Scientist: The target is the MIP18 family-like domain-containing protein from Eremococcus coleocola: MEEKEYGIVWKDRAVSLREDFVNQLYRVIDPELGIDIVNLGLVYEIGLDDKGLCTMLMTLTTPGCPLVDYLENDIRYVLSEIDEIEALDFQLTFQPMWTMDRISRFGKIALGVAD

The starting minibinder is: SARYAFNELKLLIMIYTKAKEYYRDSIRELRDMIRSGRYSREELRRAAHMVRAQAANVKNLKRQVVAAYRRWVAAVEAEARQ

The two are predicted to dock like this:
């Protein structure tokens, strides 16, 4: 099963848990722009299979950022609150490349772009 | 509005500038890794892959900066005709 919400493609068991995921991921702040990774549009896909393997596919606005390891550690920390997750397969991709239209309206307000 | 378009342009320029800095640093690091002779073929391949991804992203962000600049100019011209 697959749905799209929050700019994220949700797969399998993650569909029914989207609010639990998003509530945790709002706590993860991009160190370059200072807003959460959901409103910044960095998360492309989240899946959760029958065995509790969570696959998270995301990007960065600037590949090569030296703080990416801290970002991954923050993600692992906040997702530990979701009991259904037995393991996390964190995948970083630049296909497709991030574009600014992925920033939510709320994110643009927080960044001082929109009123 | 012209203000909104300008703010988008400013944000993209900041991100683009950071991406160019990281790209320059990664090129220098890759050159140092090669010169040192202390890194495996696999380690060098991974570093080169990241440099290629960064080069592609610099181009991606430059396209977005150019597009944002054009939107800003169009918005300024539209407001001047009011």
């Amino acid at each position: 099963m697959e749905e799209k919400e929050y700019g994220i493609v949700w797969k399998d068991r993650a569909v029914s848990l989207r609010e639990d995921f998003v509530n945790q991921l709002y706590r993860v702040i991009d160190p370059e722009l200072g807003i959460d990774i959901v409103n910044l549009g960095l998360v492309y896909e989240i899946g959760l299979d029958d065995k509790g393997l969570c696959t998270m596919l995301m990007t960065l606005t600037t590949p090569g950022c030296p703080l990416v390891d801290y970002l991954e550690n923050d993600i692992r920390y906040v997702l530990s609150e979701i009991d259904e997750i037995e393991a996390l397969d964190f995948q970083l991709t630049f296909q497709p490349m991030w574009t600014m239209d992925r920033i939510s309206r709320f994110g643009k307000i927080a960044l001082g772009v929109a009123d | 509005s012209a203000r909104y378009a300008f703010n988008e342009l400013k944000l993209l320029i900041m991100i683009y500038t950071k991406a160019k800095e990281y790209y320059r640093d990664s090129i220098r690091e890759l050159r140092d890794m090669i010169r040192s002779g202390r890194y495996s073929r696999e380690e060098l391949r991974r570093a080169a892959h990241m440099v290629r991804a960064q080069a592609a992203n610099v181009k991606n962000l430059k396209r977005q900066v150019v597009a944002a600049y054009r939107r800003w100019v169009a918005a300024v011209e539209a407001e001047a005709r009011q």

Colleague: The structures and binding effects we discuss are plausible, but all are computed rather than measured.

Scientist: With that binder as the template, what does L11E do?

Colleague: It brings a large predicted loss. L11 rests against the target's M100 and V113, and with glutamate the binder has no reliable placement. Burying a charge among those nonpolar side chains is probably too costly.

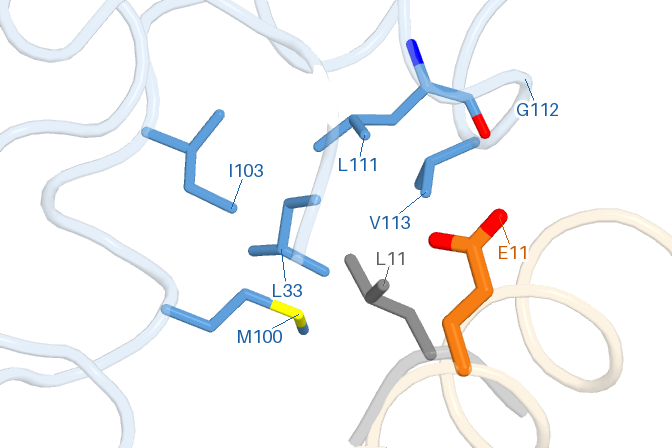
L11E overlaid on the template's pose near target M100 and V113, with the old side chain gray, the new one orange and target residues blue. Here and below, any dashes link polar atoms that lie close in one sampled model; the text follows the consensus of the predictions, so the two can differ.

Scientist: What about E8K/K18R?

Colleague: That gives a predicted loss. K8 still touches target M100 and V113, but the salt bridge to target K108 disappears. R18 gains a hydrogen bond to the target's E32 backbone, while binder N57 and N60 lose their backbone partners. Neither replacement can be blamed alone.

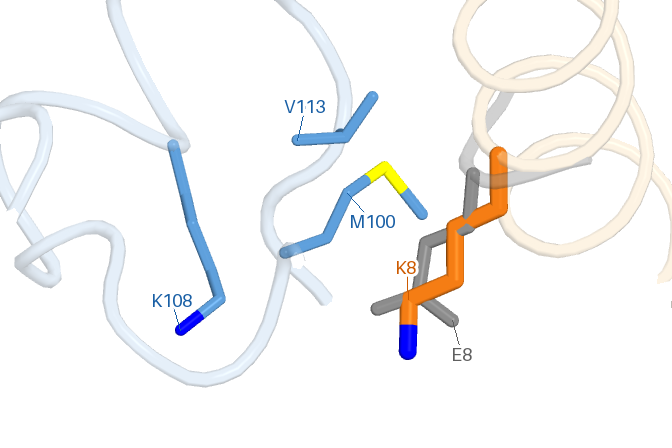
E8K beside target M100, K108 and V113.

Scientist: How does Q64R fare?

Colleague: The predicted loss is large. Q64, on the binder's second helix, hydrogen-bonds to the backbone of target W98 and M100. Arginine keeps the contact with target T99 but makes neither bond, suggesting that the amide's fit matters.

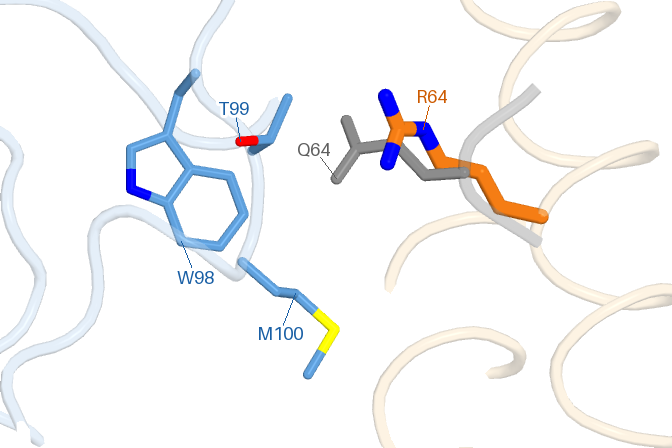
Q64R with target W98, T99 and M100.

Scientist: And I15S, on the first helix?

Colleague: A large loss is predicted. I15 nestles against target L33 and W98, whereas the serine variant cannot be positioned with confidence. A small polar group presumably leaves that hydrophobic patch poorly covered.

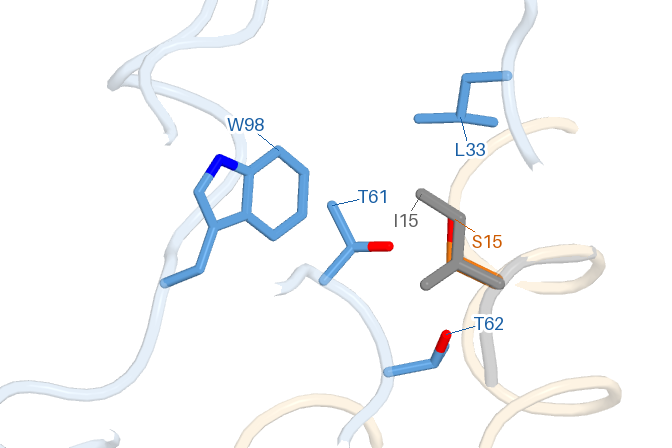
I15S overlaid on the template's pose near target L33 and W98.

Scientist: What happens with L11F/A56V?

Colleague: The pair yields a predicted loss. F11 keeps target M100 and trades V113 for L33, I103 and L111, while V56 meets target M97. However, binder I15 loses target L33, and E8 loses its salt bridge. The added bulk may disturb neighboring contacts.

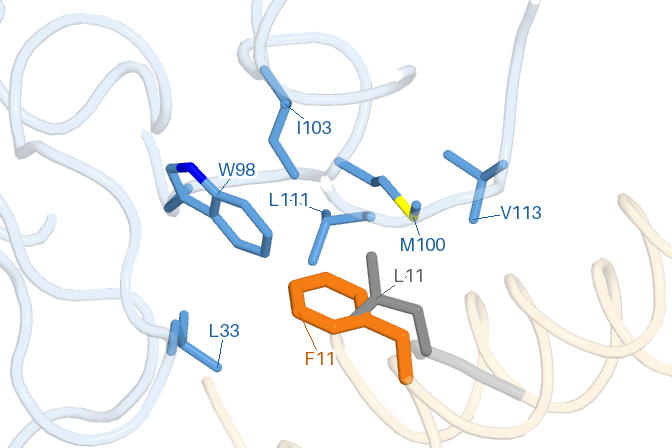
L11F among target L33, M100, I103, L111 and V113.

Scientist: What does Q64T give?

Colleague: A predicted loss. Threonine makes no lasting target contact, probably being too short to reach the backbone that glutamine bonds to. Binder N7 and L11 also let go of target V113, and the E8 salt bridge opens.

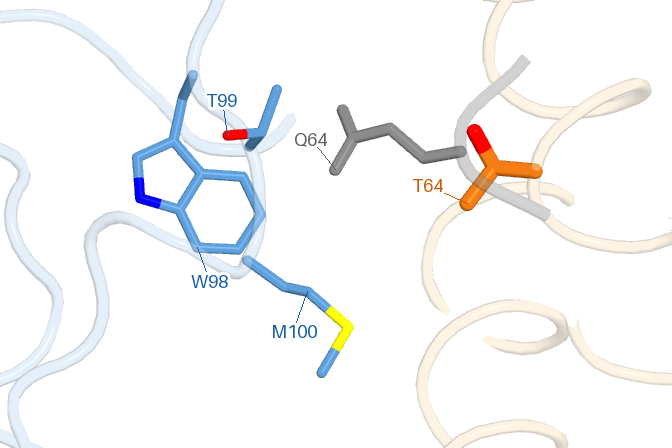
Q64T near target W98, T99 and M100.

Scientist: And Q54L/Q64N together?

Colleague: They produce a large predicted loss. In the template, Q54 hydrogen-bonds to the target's P63 backbone. Leucine's side chain cannot do that, and asparagine shortens the amide's reach at 64. Both anchors may fail, though there is no trustworthy bound structure to show it.

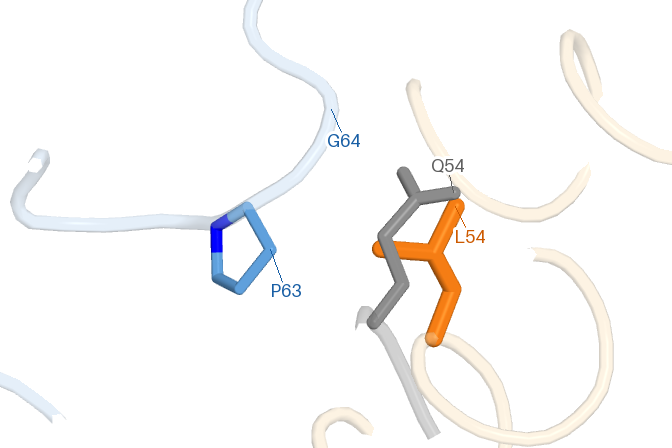
Q54L beside target P63 and G64.

Scientist: How does Y22I compare?

Colleague: Predicted binding is essentially unchanged, so the template stays. Y22 hydrogen-bonds to target E32 and lies along the loop residues T62, G64, C65 and P66. Isoleucine retains only G64, so the tyrosine's broad contacts seem dispensable.

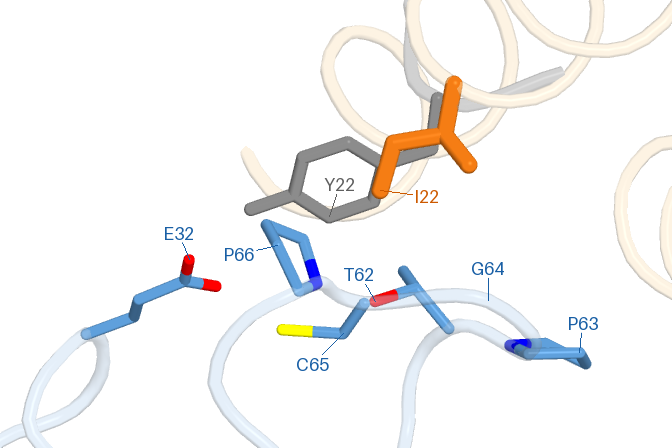
Y22I with target E32 and the loop from T62 to P66.

Scientist: What comes of N57F?

Colleague: It shows a large predicted loss. N57 hydrogen-bonds to the target's T61 backbone and touches P63 and M97. The ring touches all of these plus target F94, but that bond goes, as does binder N60's bond to target W98. Extra packing apparently cannot compensate.

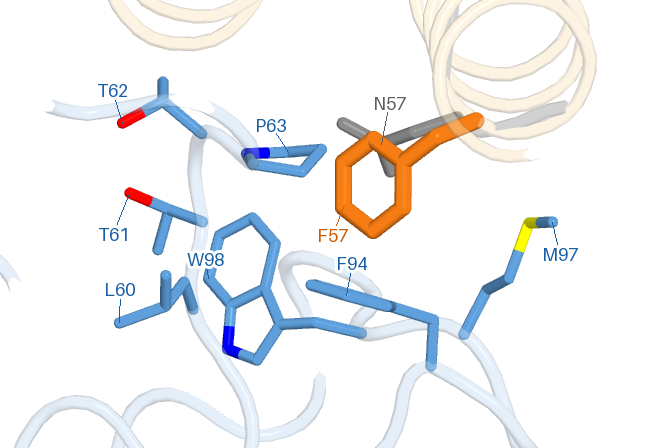
N57F among target T61, P63, F94 and M97.

Scientist: And A56S?

Colleague: The prediction is about level, and alanine stays. Either side chain only grazes target M97, so the added hydroxyl probably has little to act on.

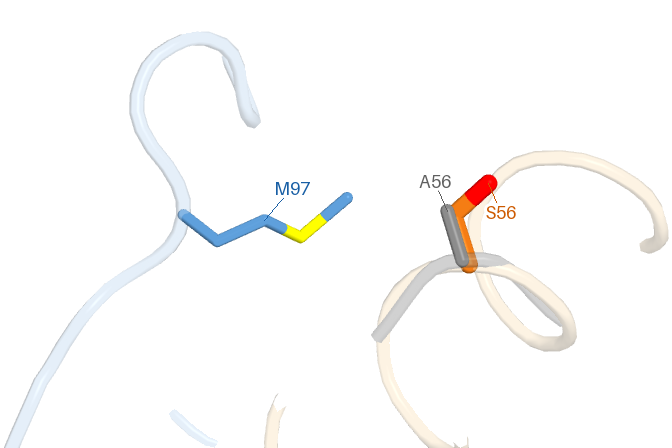
A56S next to target M97.

Scientist: Where does Y22L/N60H land?

Colleague: At a predicted loss. L22 touches only target C65, while H60 preserves asparagine's contact with target M97 and its bond to the W98 backbone. The first helix loses the same contacts as with Q64T. The replacements' separate effects are unclear.

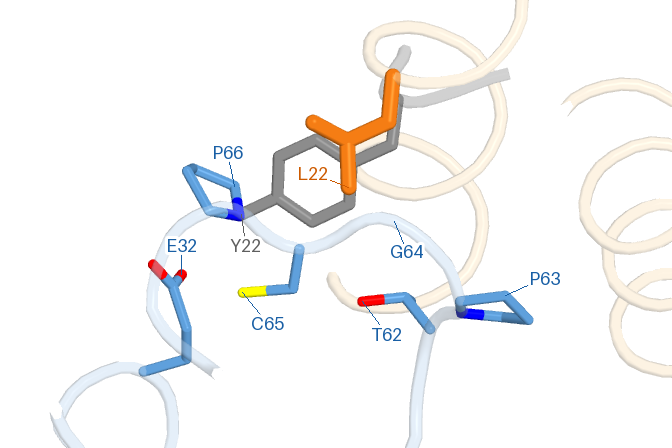
Y22L near target E32, T62, G64, C65 and P66.

Scientist: What is the effect of Q64E?

Colleague: A loss is predicted. Glutamate merely brushes target T99, and both backbone bonds vanish. It has glutamine's shape but adds charge and lacks the amide's hydrogen-bond donor, which may explain the mismatch.

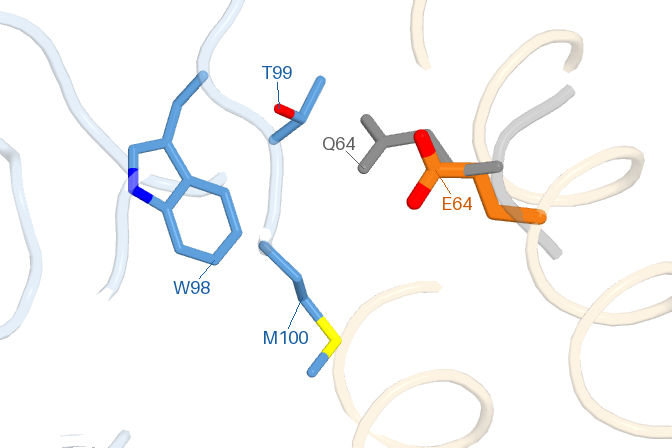
Q64E alongside target W98, T99 and M100.

Scientist: How about N7F/L12F?

Colleague: This variant suffers a large predicted loss. In the template, N7 sits against target V113 and L12 against target M100. With both rings, no dependable binding arrangement emerges. Crowding is possible at either position.

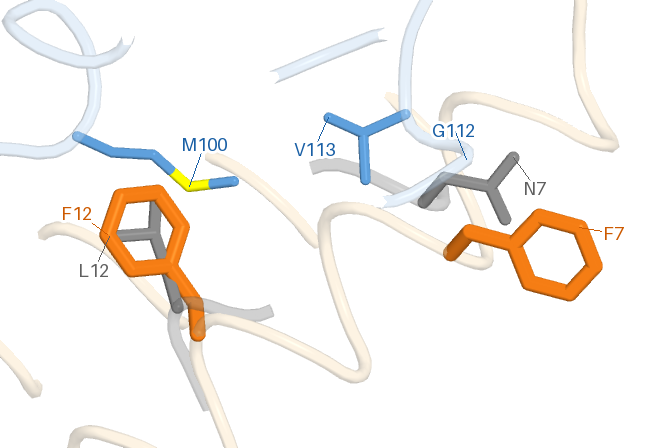
N7F/L12F with target M100, G112 and V113.

Scientist: And Q64H?

Colleague: That is a large predicted loss. Histidine hardly reaches target T99 and forms neither backbone bond. Its ring can donate and accept hydrogen bonds, so glutamine's reach and geometry probably matter too.

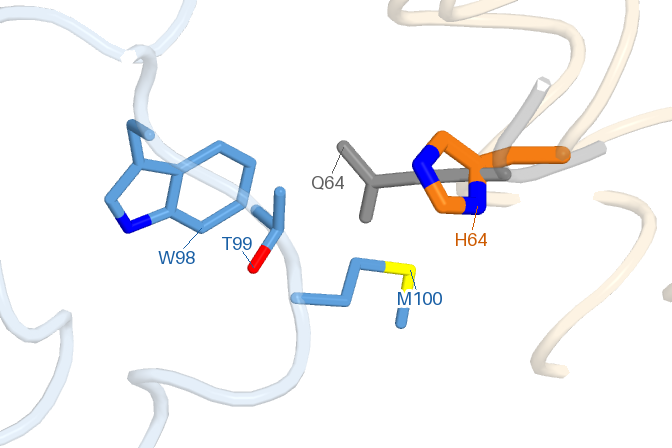
Q64H beside target W98, T99 and M100.

Scientist: What does Y4E/N60D do?

Colleague: The predicted loss is large. Position 4 gives up its hydrogen bond to target K108 and its contact with V113. E4 bonds to the target's D115 backbone, but sits near that residue's negative charge. D60 loses the bond to target W98, so either replacement could contribute.

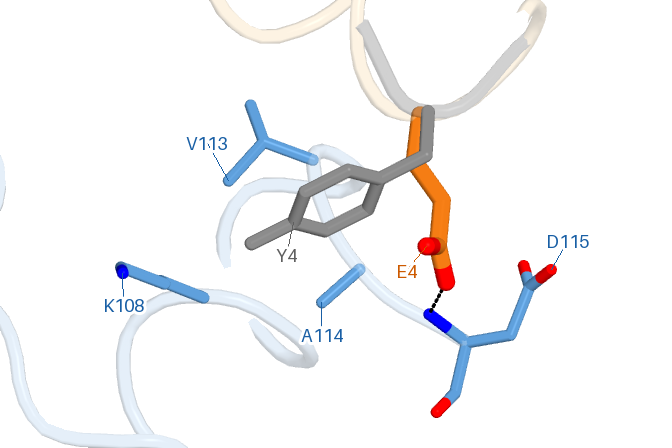
Y4E among target K108, V113, A114 and D115.

Scientist: What about N57D alone?

Colleague: It causes a large predicted loss. Aspartate still touches target P63 and M97 but loses the bond to the T61 backbone. Together with N57F, this suggests that the position needs a hydrogen-bond donor.

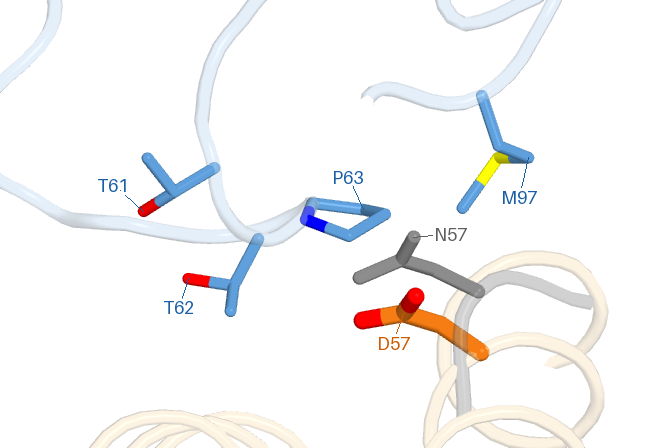
N57D with target T61, T62, P63 and M97.

Scientist: How does Q54S/N60L turn out?

Colleague: As a predicted loss. S54 scarcely reaches target P63, and L60 lies against target M97 and T99. The bonds to the target backbone at P63 and W98 both disappear, which probably outweighs the new packing.

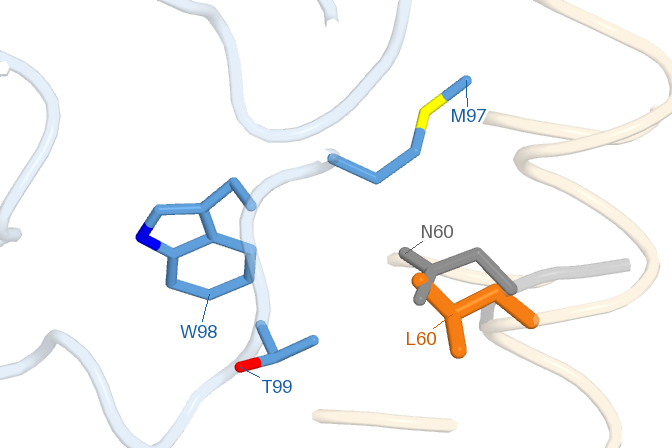
N60L near target M97, W98 and T99.

Scientist: And E8A/Y22H?

Colleague: It brings a predicted gain and becomes the template. A8 keeps touching target M100 and V113 without the salt bridge to K108. H22 exchanges the hydrogen bond to target E32 for one to the T62 backbone, and rests on T62, P63 and G64. Binder Y4 also picks up target G112 and D115. The smaller polar ring may suit this loop, but no variant isolates either replacement.

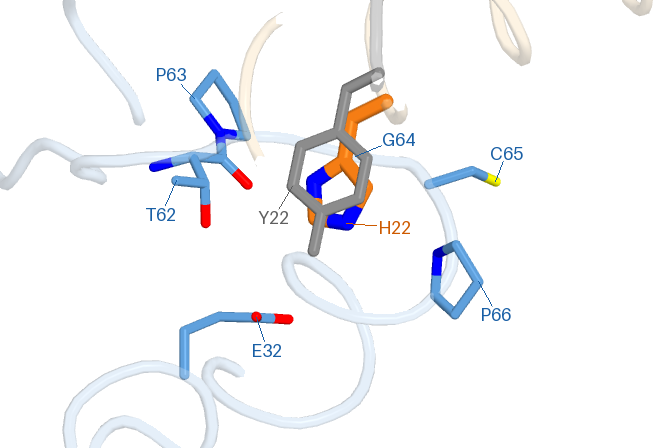
Y22H beside target E32, T62, P63 and G64.

Scientist: On that template, what does A53I do?

Colleague: A gain is predicted, and the replacement is kept. Alanine touches only target F94, whereas isoleucine spans F94 and P63, plausibly filling spare hydrophobic space. Binder M50 gains contact with target P63, and A56 with target M97. H22 loses its backbone bond and K18 a salt bridge to target E32, so neither seems essential.

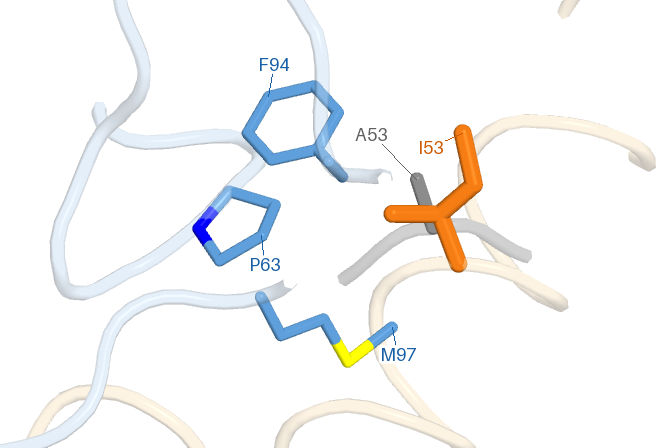
A53I with target P63, F94 and M97.

Scientist: Which design is best overall?

Colleague: E8A/Y22H/A53I, with a large predicted gain over the start and a confidently modelled interface. Its sequence is: SARYAFNALKLLIMIYTKAKEHYRDSIRELRDMIRSGRYSREELRRAAHMVRIQAANVKNLKRQVVAAYRRWVAAVEAEARQ

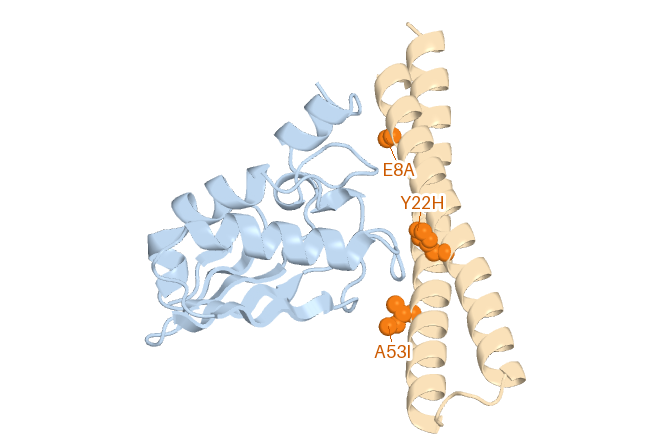
The final complex, with the target pale blue, the binder pale orange and the side chains of E8A/Y22H/A53I as orange spheres.

Scientist: So what does this target want from a binder?

Colleague: The predictions favor neutral amides along the second helix that bond to the target's backbone. The clearest cases are binder N57, facing target T61, and Q64, facing target W98 and M100. Binder Q54 and N60 appear to serve similarly, though they change only in paired replacements.

They also favor aliphatic side chains on the hydrophobic patches: L11 against target M100, I15 against target L33 and W98, and I53 against target P63 and F94. Alanine at binder position 8 and histidine at 22 are favored together, while 22 also tolerates isoleucine and 56 serine.

They argue against a charge at binder position 11, a small polar residue at 15, paired aromatic rings at 7 and 12, and giving up the amides' backbone bonds for bulk or charge.